Substitutions in a minibinder against a WXG100 family protein

The target was a WXG100 family type VII secretion target from Micrococcaceae, possibly one domain of the full protein: MAIWGADVEQLRTLGSKLQAGAGEIEQQRSNLSRVLDSTNWEGPDATHFRGEWSGTHTAALNQVIQALKDAGQKATKNANEQDQASR

The starting design was a 91-residue minibinder: MYEKMTKKERLEEAIKILEYFVKNADKMSEKEKEERLKKIEEIGKVDPDFSPLYKIAGILIDHIILAPEDDLLKALEAIIKIFKDFLDSMD

Co-folded model of the target and the binder:
């Protein structure tokens, strides 16, 4: 969806939704960690994957979470700038 | 249809959908993007063990539809890499 021409309220709502999306992904990261810990998947392949999960993949998910938070902050900042420009 | 697939086949199908989405995001209508989101969600519904992985991808796509920004598309590429590593671990 193209959001060109959005008003101040629409930008604030977008910022809030992006922040909420980051929280939802954070919950699913935690849920996936529990699934991986609770599965009956054993052996050298399982051990290797759990090591990569706790390091590399968790870090990648944290970056995704941060990208959503940064996008939300940008939308809120744009809303504030448009609000000030309307003086 | 997805319930008849193995976990490995579901990951392969999801990766195809996600890669197509990233490659063609600027060419797809909103309806076409939503159709791909629905496919990811349907795959996740039939795979309870990996449901959180599919939900992560779906949440990100939903927000890309709302706010089509390059940083979010790059984030989706990182998700695709995670899917591929899951797939590779299922030898």
């Amino acid at each position: 969806m193209a959001i060109w021409g959005a008003d101040v309220e629409q930008l604030r709502t977008l910022g809030s939704k992006l922040q909420a999306g980051a929280g939802e992904i954070e919950q699913q990261r935690s849920n996936l960690s529990r699934v991986l810990d609770s599965t009956n998947w054993e052996g050298p392949d399982a051990t290797h994957f759990r090591g990569e999960w706790s390091g590399t993949h968790t870090a990648a998910l944290n970056q995704v979470i941060q990208a959503l938070k940064d996008a939300g902050q940008k939308a809120t900042k744009n809303a504030n700038e448009q609000d000030q420009a309307s003086r | 249809m997805y319930e008849k697939m193995t976990k490995k086949e579901r990951l392969e199908e999801a990766i195809k959908i996600l890669e197509y989405f990233v490659k063609n995001a600027d060419k797809m209508s909103e309806k076409e993007k939503e159709e791909r989101l629905k496919k990811i969600e349907e795959i996740g519904k039939v795979d309870p063990d990996f449901s959180p992985l599919y939900k992560i991808a779906g949440i990100l796509i939903d927000h890309i539809i709302l706010a089509p920004e390059d940083d979010l598309l790059k984030a989706l590429e990182a998700i695709i890499k995670i899917f591929k590593d899951f797939l590779d671990s299922m030898d």

The site was a largely helical face of the target, with hydrophobic residues such as L18, I25, L32, F49, L61, V64 and L68 bordered by polar ones such as Q28, H57 and Q63. The binder met it mainly through helices 3 and 4. All structures and outcomes here were computed rather than measured, with each effect judged from a modelled interface. Every candidate was built on and compared with the best design so far, called the parent.

A78K improved predicted binding. The alanine in binder helix 4 had only grazed target V64, whereas lysine lay against target V64 and Q63 and hydrogen-bonded to Q63. Its long chain and polar tip probably suited this border between greasy and polar surface. The candidate became the parent.

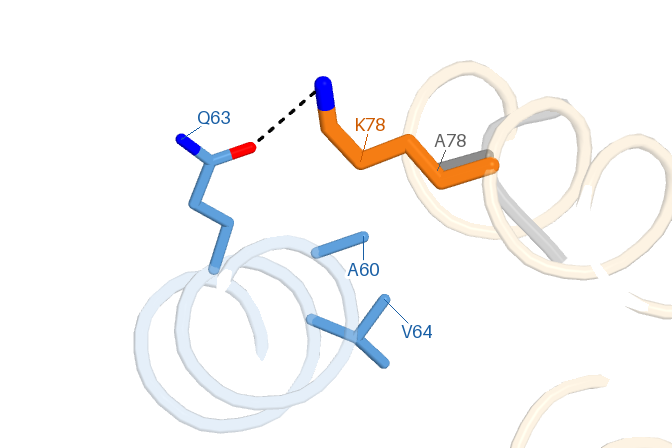
A78K beside target A60, Q63 and V64, with the old side chain gray, the new one orange and target residues blue. The close-ups each come from a single predicted structure, whose polar contacts are dashed; the text follows the consensus of the predictions, so the two can differ.

I59K together with I82Q greatly reduced predicted binding. Binder I59 had rested on target G21, E24 and I25, and binder I82 on target H57, A60 and L61. The candidate could not be placed reliably on the target. Losing hydrophobic packing was a plausible cause, but neither substitution could be singled out, and both were dropped.

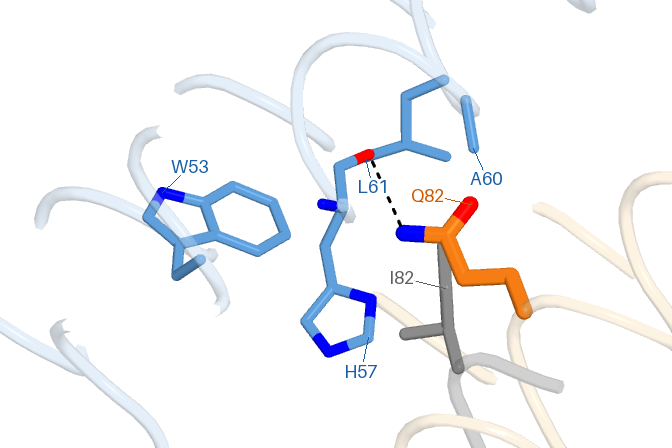
I82Q with target W53, H57, A60 and L61.

I56Y gave a far poorer predicted binder and was discarded. Tyrosine in helix 3 kept the isoleucine's contacts with target I25, Q28 and L61, reached R29 and L32, and hydrogen-bonded to the backbone of Q28 and R29. However, binder L53, L60 and L66 lost contact with target L32, V64 and K17, respectively, suggesting that the bulky ring displaced the rest of the helix.

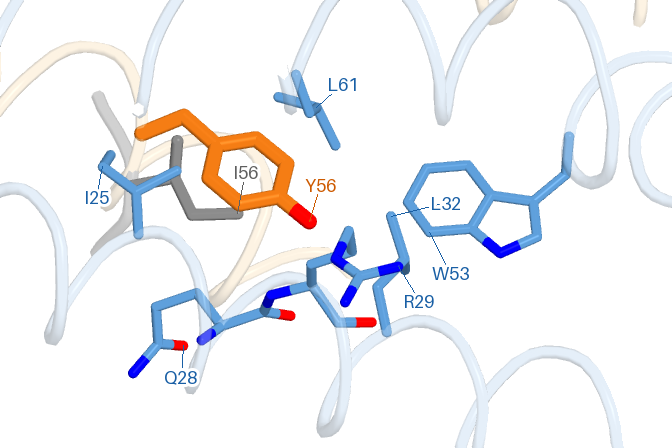
I56Y with target I25, Q28, R29, L32, W53 and L61.

I82T was predicted to impair binding severely, so the parent stayed. Threonine hydrogen-bonded to target H57 but no longer reached A60 or L61, and binder K78 lost target V64. The polar bond apparently could not replace the isoleucine's hydrophobic packing.

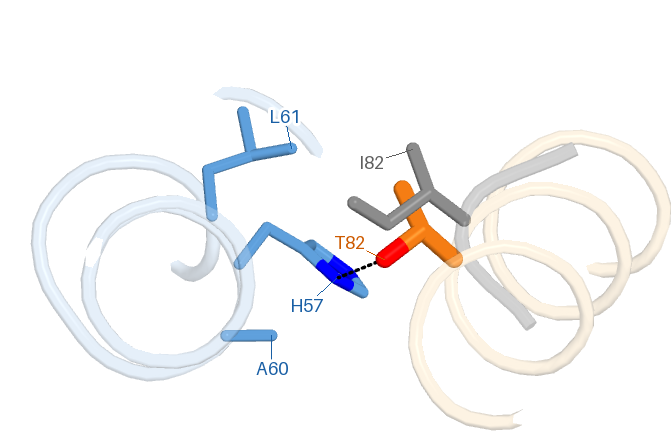
I82T with target H57, A60 and L61.

With F86L, predicted binding improved. Phenylalanine near the end of helix 4 had touched target L32, L36 and F49, while leucine touched W41 and F49. Binder L66 also lost target L14. The contacts did not readily explain the gain, though the smaller side chain may have fitted more easily. F86L was carried forward.

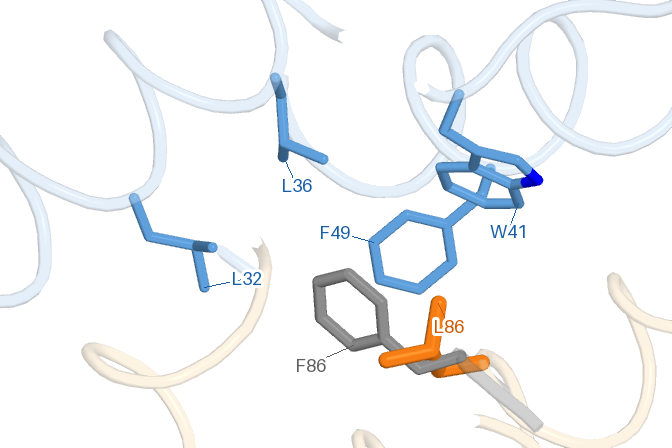
F86L with target L32, L36, W41 and F49.

P52S left predicted binding essentially unchanged and was not kept. Proline in helix 3 had contacted target Q28, N31 and L32; serine gave up N31 but hydrogen-bonded to Q28. Elsewhere, binder D85 gained target F49 and binder F50 lost target W41. These exchanges seemed to cancel.

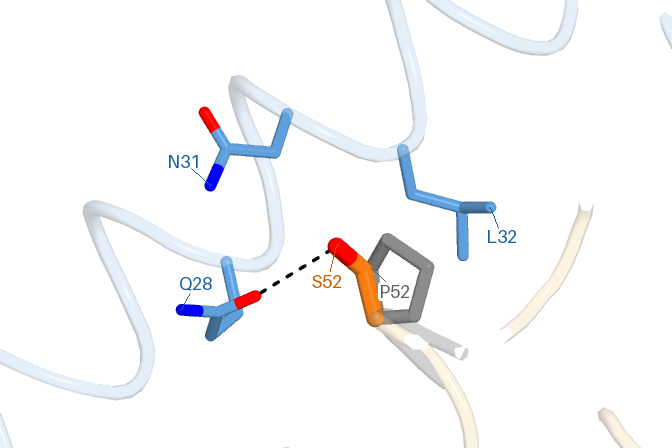
P52S with target Q28, N31 and L32.

The binder substitutions A67E and L86Y together reduced predicted binding. Glutamate in the loop after helix 3 kept the alanine's contact with target L14 but lost L18, while tyrosine touched target W41 and F49 as leucine had. Binder F50 traded target W41 for L32, L36 and F49, and binder H63 and L72 lost target G21 and A67, respectively. Either a charge beside leucines or the larger ring could have been responsible, and neither was retained.

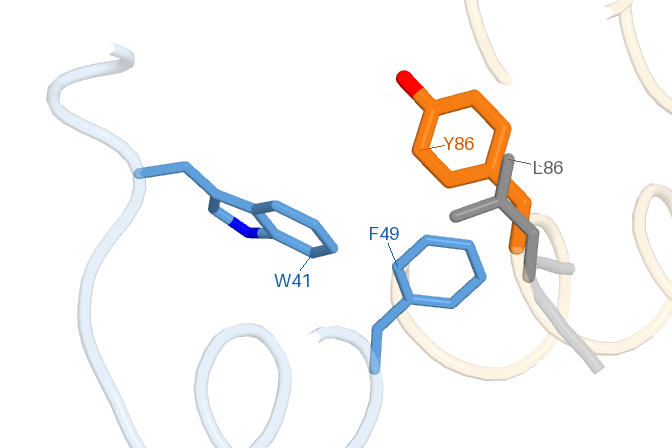
L86Y with target W41 and F49.

F50W made a better predicted binder and became the parent. Phenylalanine in the loop before helix 3 had touched only target W41, whereas tryptophan spanned L32, L36 and W41. The broader ring probably covered this hydrophobic patch more fully. Binder K78 and D85 also picked up target A60 and F49, respectively.

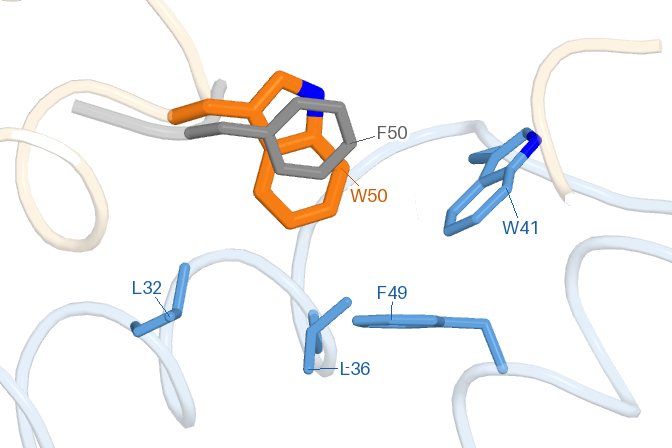
F50W with target L32, L36, W41 and F49.

I59H sharply reduced predicted binding and was rejected. Histidine still touched target E24 and I25 but lost G21, while binder L60 lost target L68 and binder A67 lost target L14. Glycine leaves a shallow hollow on a helix, which a flat, polar ring may have filled less well than isoleucine.

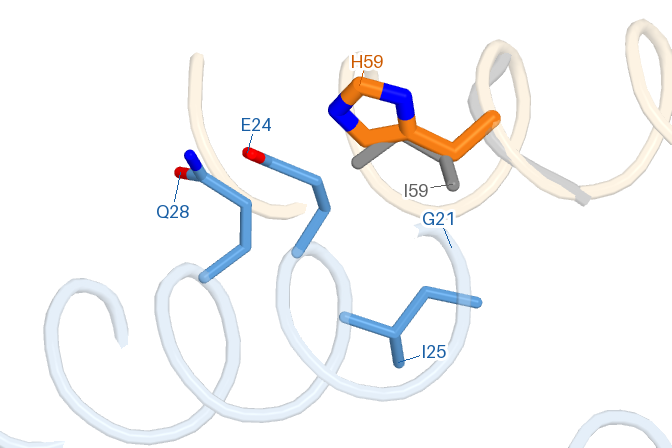
I59H with target G21, E24, I25 and Q28.

P52S, now on the parent carrying W50, again made no appreciable difference to predicted binding. Proline's contacts with target N31 and L32 gave way to serine's with Q28 and L32, including the hydrogen bond to Q28. The trade appeared even, and proline stayed.

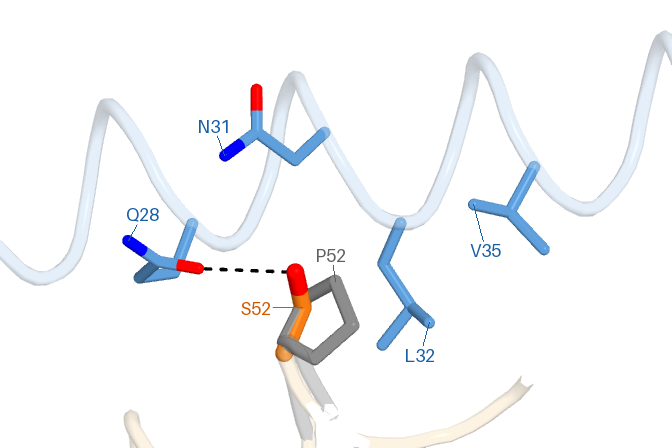
P52S with target Q28, N31, L32 and V35.

Predicted binding was about the same with D49F, which was set aside. The binder's loop aspartate had only brushed target V35 and T39, whereas phenylalanine lay against V35, N40 and W41. That gain may have been offset elsewhere, since binder A67, K78 and D85 lost target L14, A60 and F49, respectively.

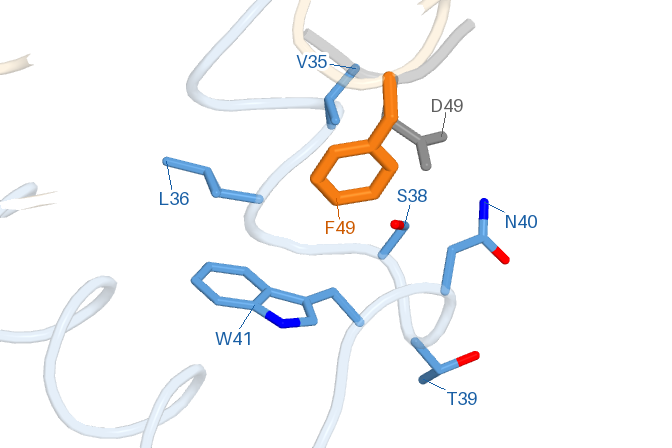
D49F with target V35, L36, S38, T39, N40 and W41.

I59M was a much poorer predicted binder and was dropped. Methionine kept target E24 and I25 and reached Q28 but, like histidine, lost G21. Binder L60, H63 and L66 lost target L68, G21 and K17, respectively. Hydrophobicity alone seemed insufficient here; the compact, branched shape of isoleucine probably mattered.

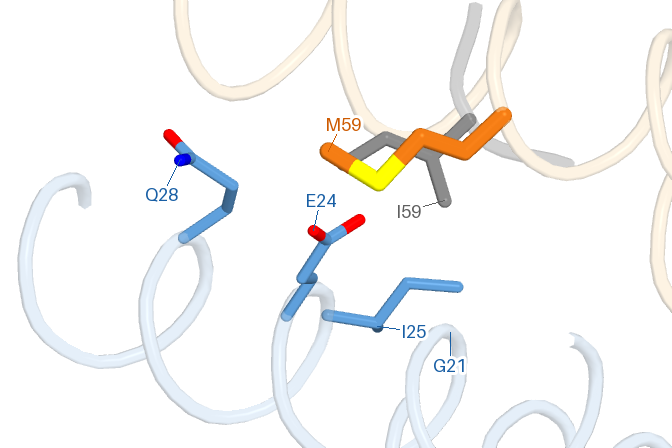
I59M with target G21, E24, I25 and Q28.

H63E had no clear effect on predicted binding and was not adopted. Histidine in helix 3 had hydrogen-bonded to the backbone of target K17 and touched L18, G21 and L68. Glutamate kept only L18 and L68, suggesting that the hydrogen bond contributed little.

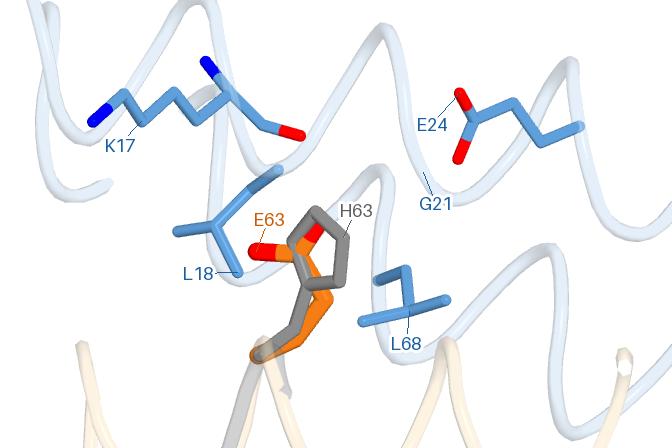
H63E with target K17, L18, G21, E24 and L68.

L53E was predicted to impair binding greatly, and the parent was retained. Leucine in helix 3 had sat against target L32, and with glutamate no dependable binding arrangement emerged. A charge was probably costly against this hydrophobic patch, although the uncertain structure could not confirm it.

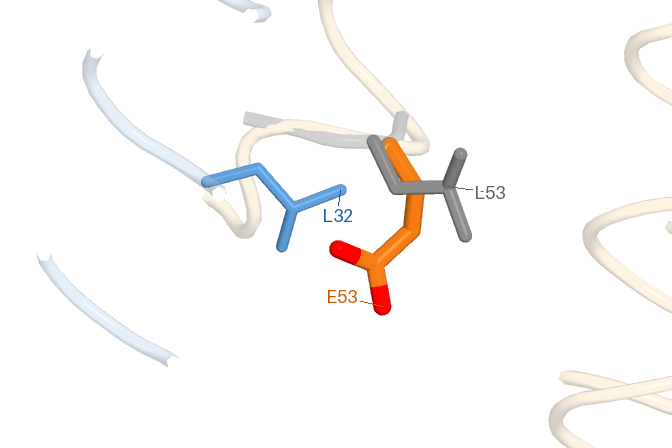
L53E with target L32.

With P52K, predicted binding was greatly reduced, and the candidate was discarded. Lysine kept the proline's contacts with target N31 and L32 and added V35, so lost contacts did not explain the result. Since serine had been tolerated, length or charge was a likelier problem than the removal of proline.

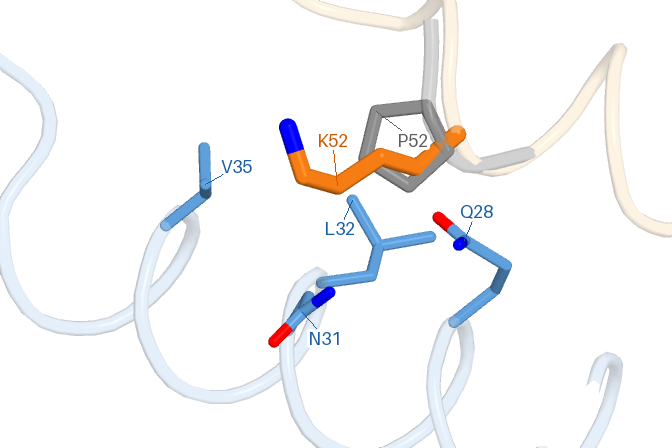
P52K with target Q28, N31, L32 and V35.

D91H left predicted binding about level and was not taken forward. At the binder's C-terminus, both aspartate and histidine only skimmed target D45, probably too loosely for removing a like charge to matter.

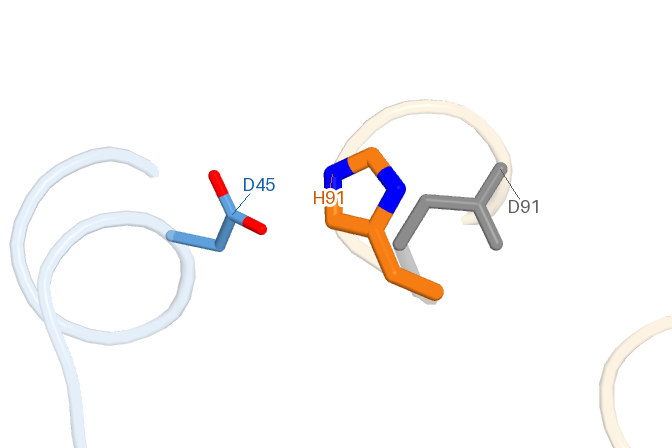
D91H with target D45.

A75D produced a far poorer predicted binder and was rejected. Aspartate in helix 4 touched target V64 as alanine had, but binder L60, H63 and A67 lost target L68, G21 and L18, respectively. Pressing a carboxylate against valine likely disturbed the neighboring packing.

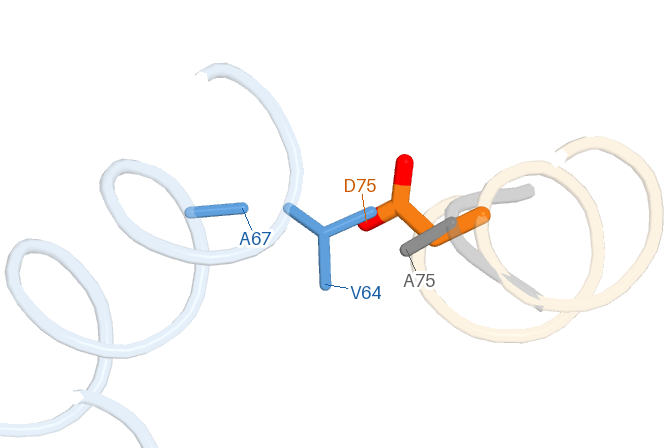
A75D with target V64 and A67.

D49M combined with P52S improved predicted binding, and both entered the parent. Methionine settled on target T39 and W41, where aspartate had only grazed V35 and T39. Serine again exchanged target N31 for a hydrogen bond to Q28, while binder D85 lost target F49 and binder L86 lost target W41. P52S alone had been neutral on the same parent, pointing to methionine or the pairing, but D49M was not tested alone.

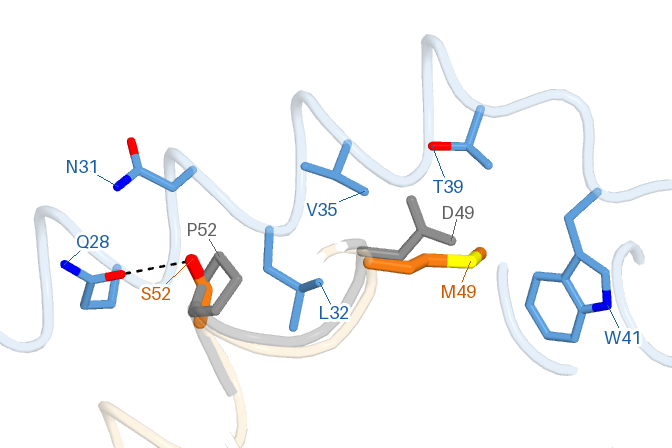
P52S and D49M with target Q28, N31, L32, V35, T39 and W41.

H63A left predicted binding roughly unchanged, so histidine was kept. Alanine lost the hydrogen bond to target K17 and the contact with G21, and was only just within reach of L18 and L68. As with glutamate, the histidine's contacts appeared dispensable.

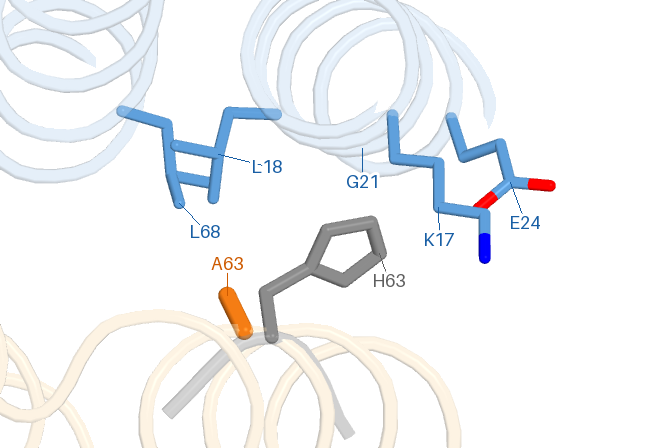
H63A with target K17, L18, G21, E24 and L68.

The best design carried D49M, F50W, P52S, A78K and F86L, and was a far better predicted binder than the start, with a confidently modelled interface: MYEKMTKKERLEEAIKILEYFVKNADKMSEKEKEERLKKIEEIGKVDPMWSSLYKIAGILIDHIILAPEDDLLKALEKIIKIFKDLLDSMD

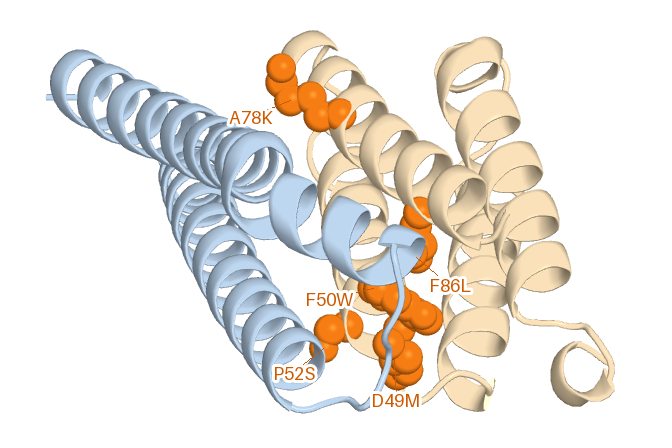
The whole final complex, with the target pale blue, the binder pale orange and side chains that differ from the start as orange spheres.

Overall, the predictions favored a closely fitted hydrophobic core: binder L53 on target L32, binder I56 on target I25 and L61, binder I59 over target G21, binder A75 against target V64, and binder I82 on target H57 and L61. Binder L60, L72 and I79 also covered the area around target V64 and L68 but were not varied.

Around that core, the predictions favored tryptophan at binder position 50 across target L32, L36 and W41, leucine at 86 against target F49, and lysine at 78 reaching target Q63. Methionine at binder position 49 was favored together with serine at 52, while 63 and 91 tolerated the replacements tried. The predictions argued against charge at binder positions 53 and 75, lysine at 52, a bulky ring at 56, a small polar residue at 82, and reshaping the side chain at 59, even when a substitution brought extra contacts or a new hydrogen bond.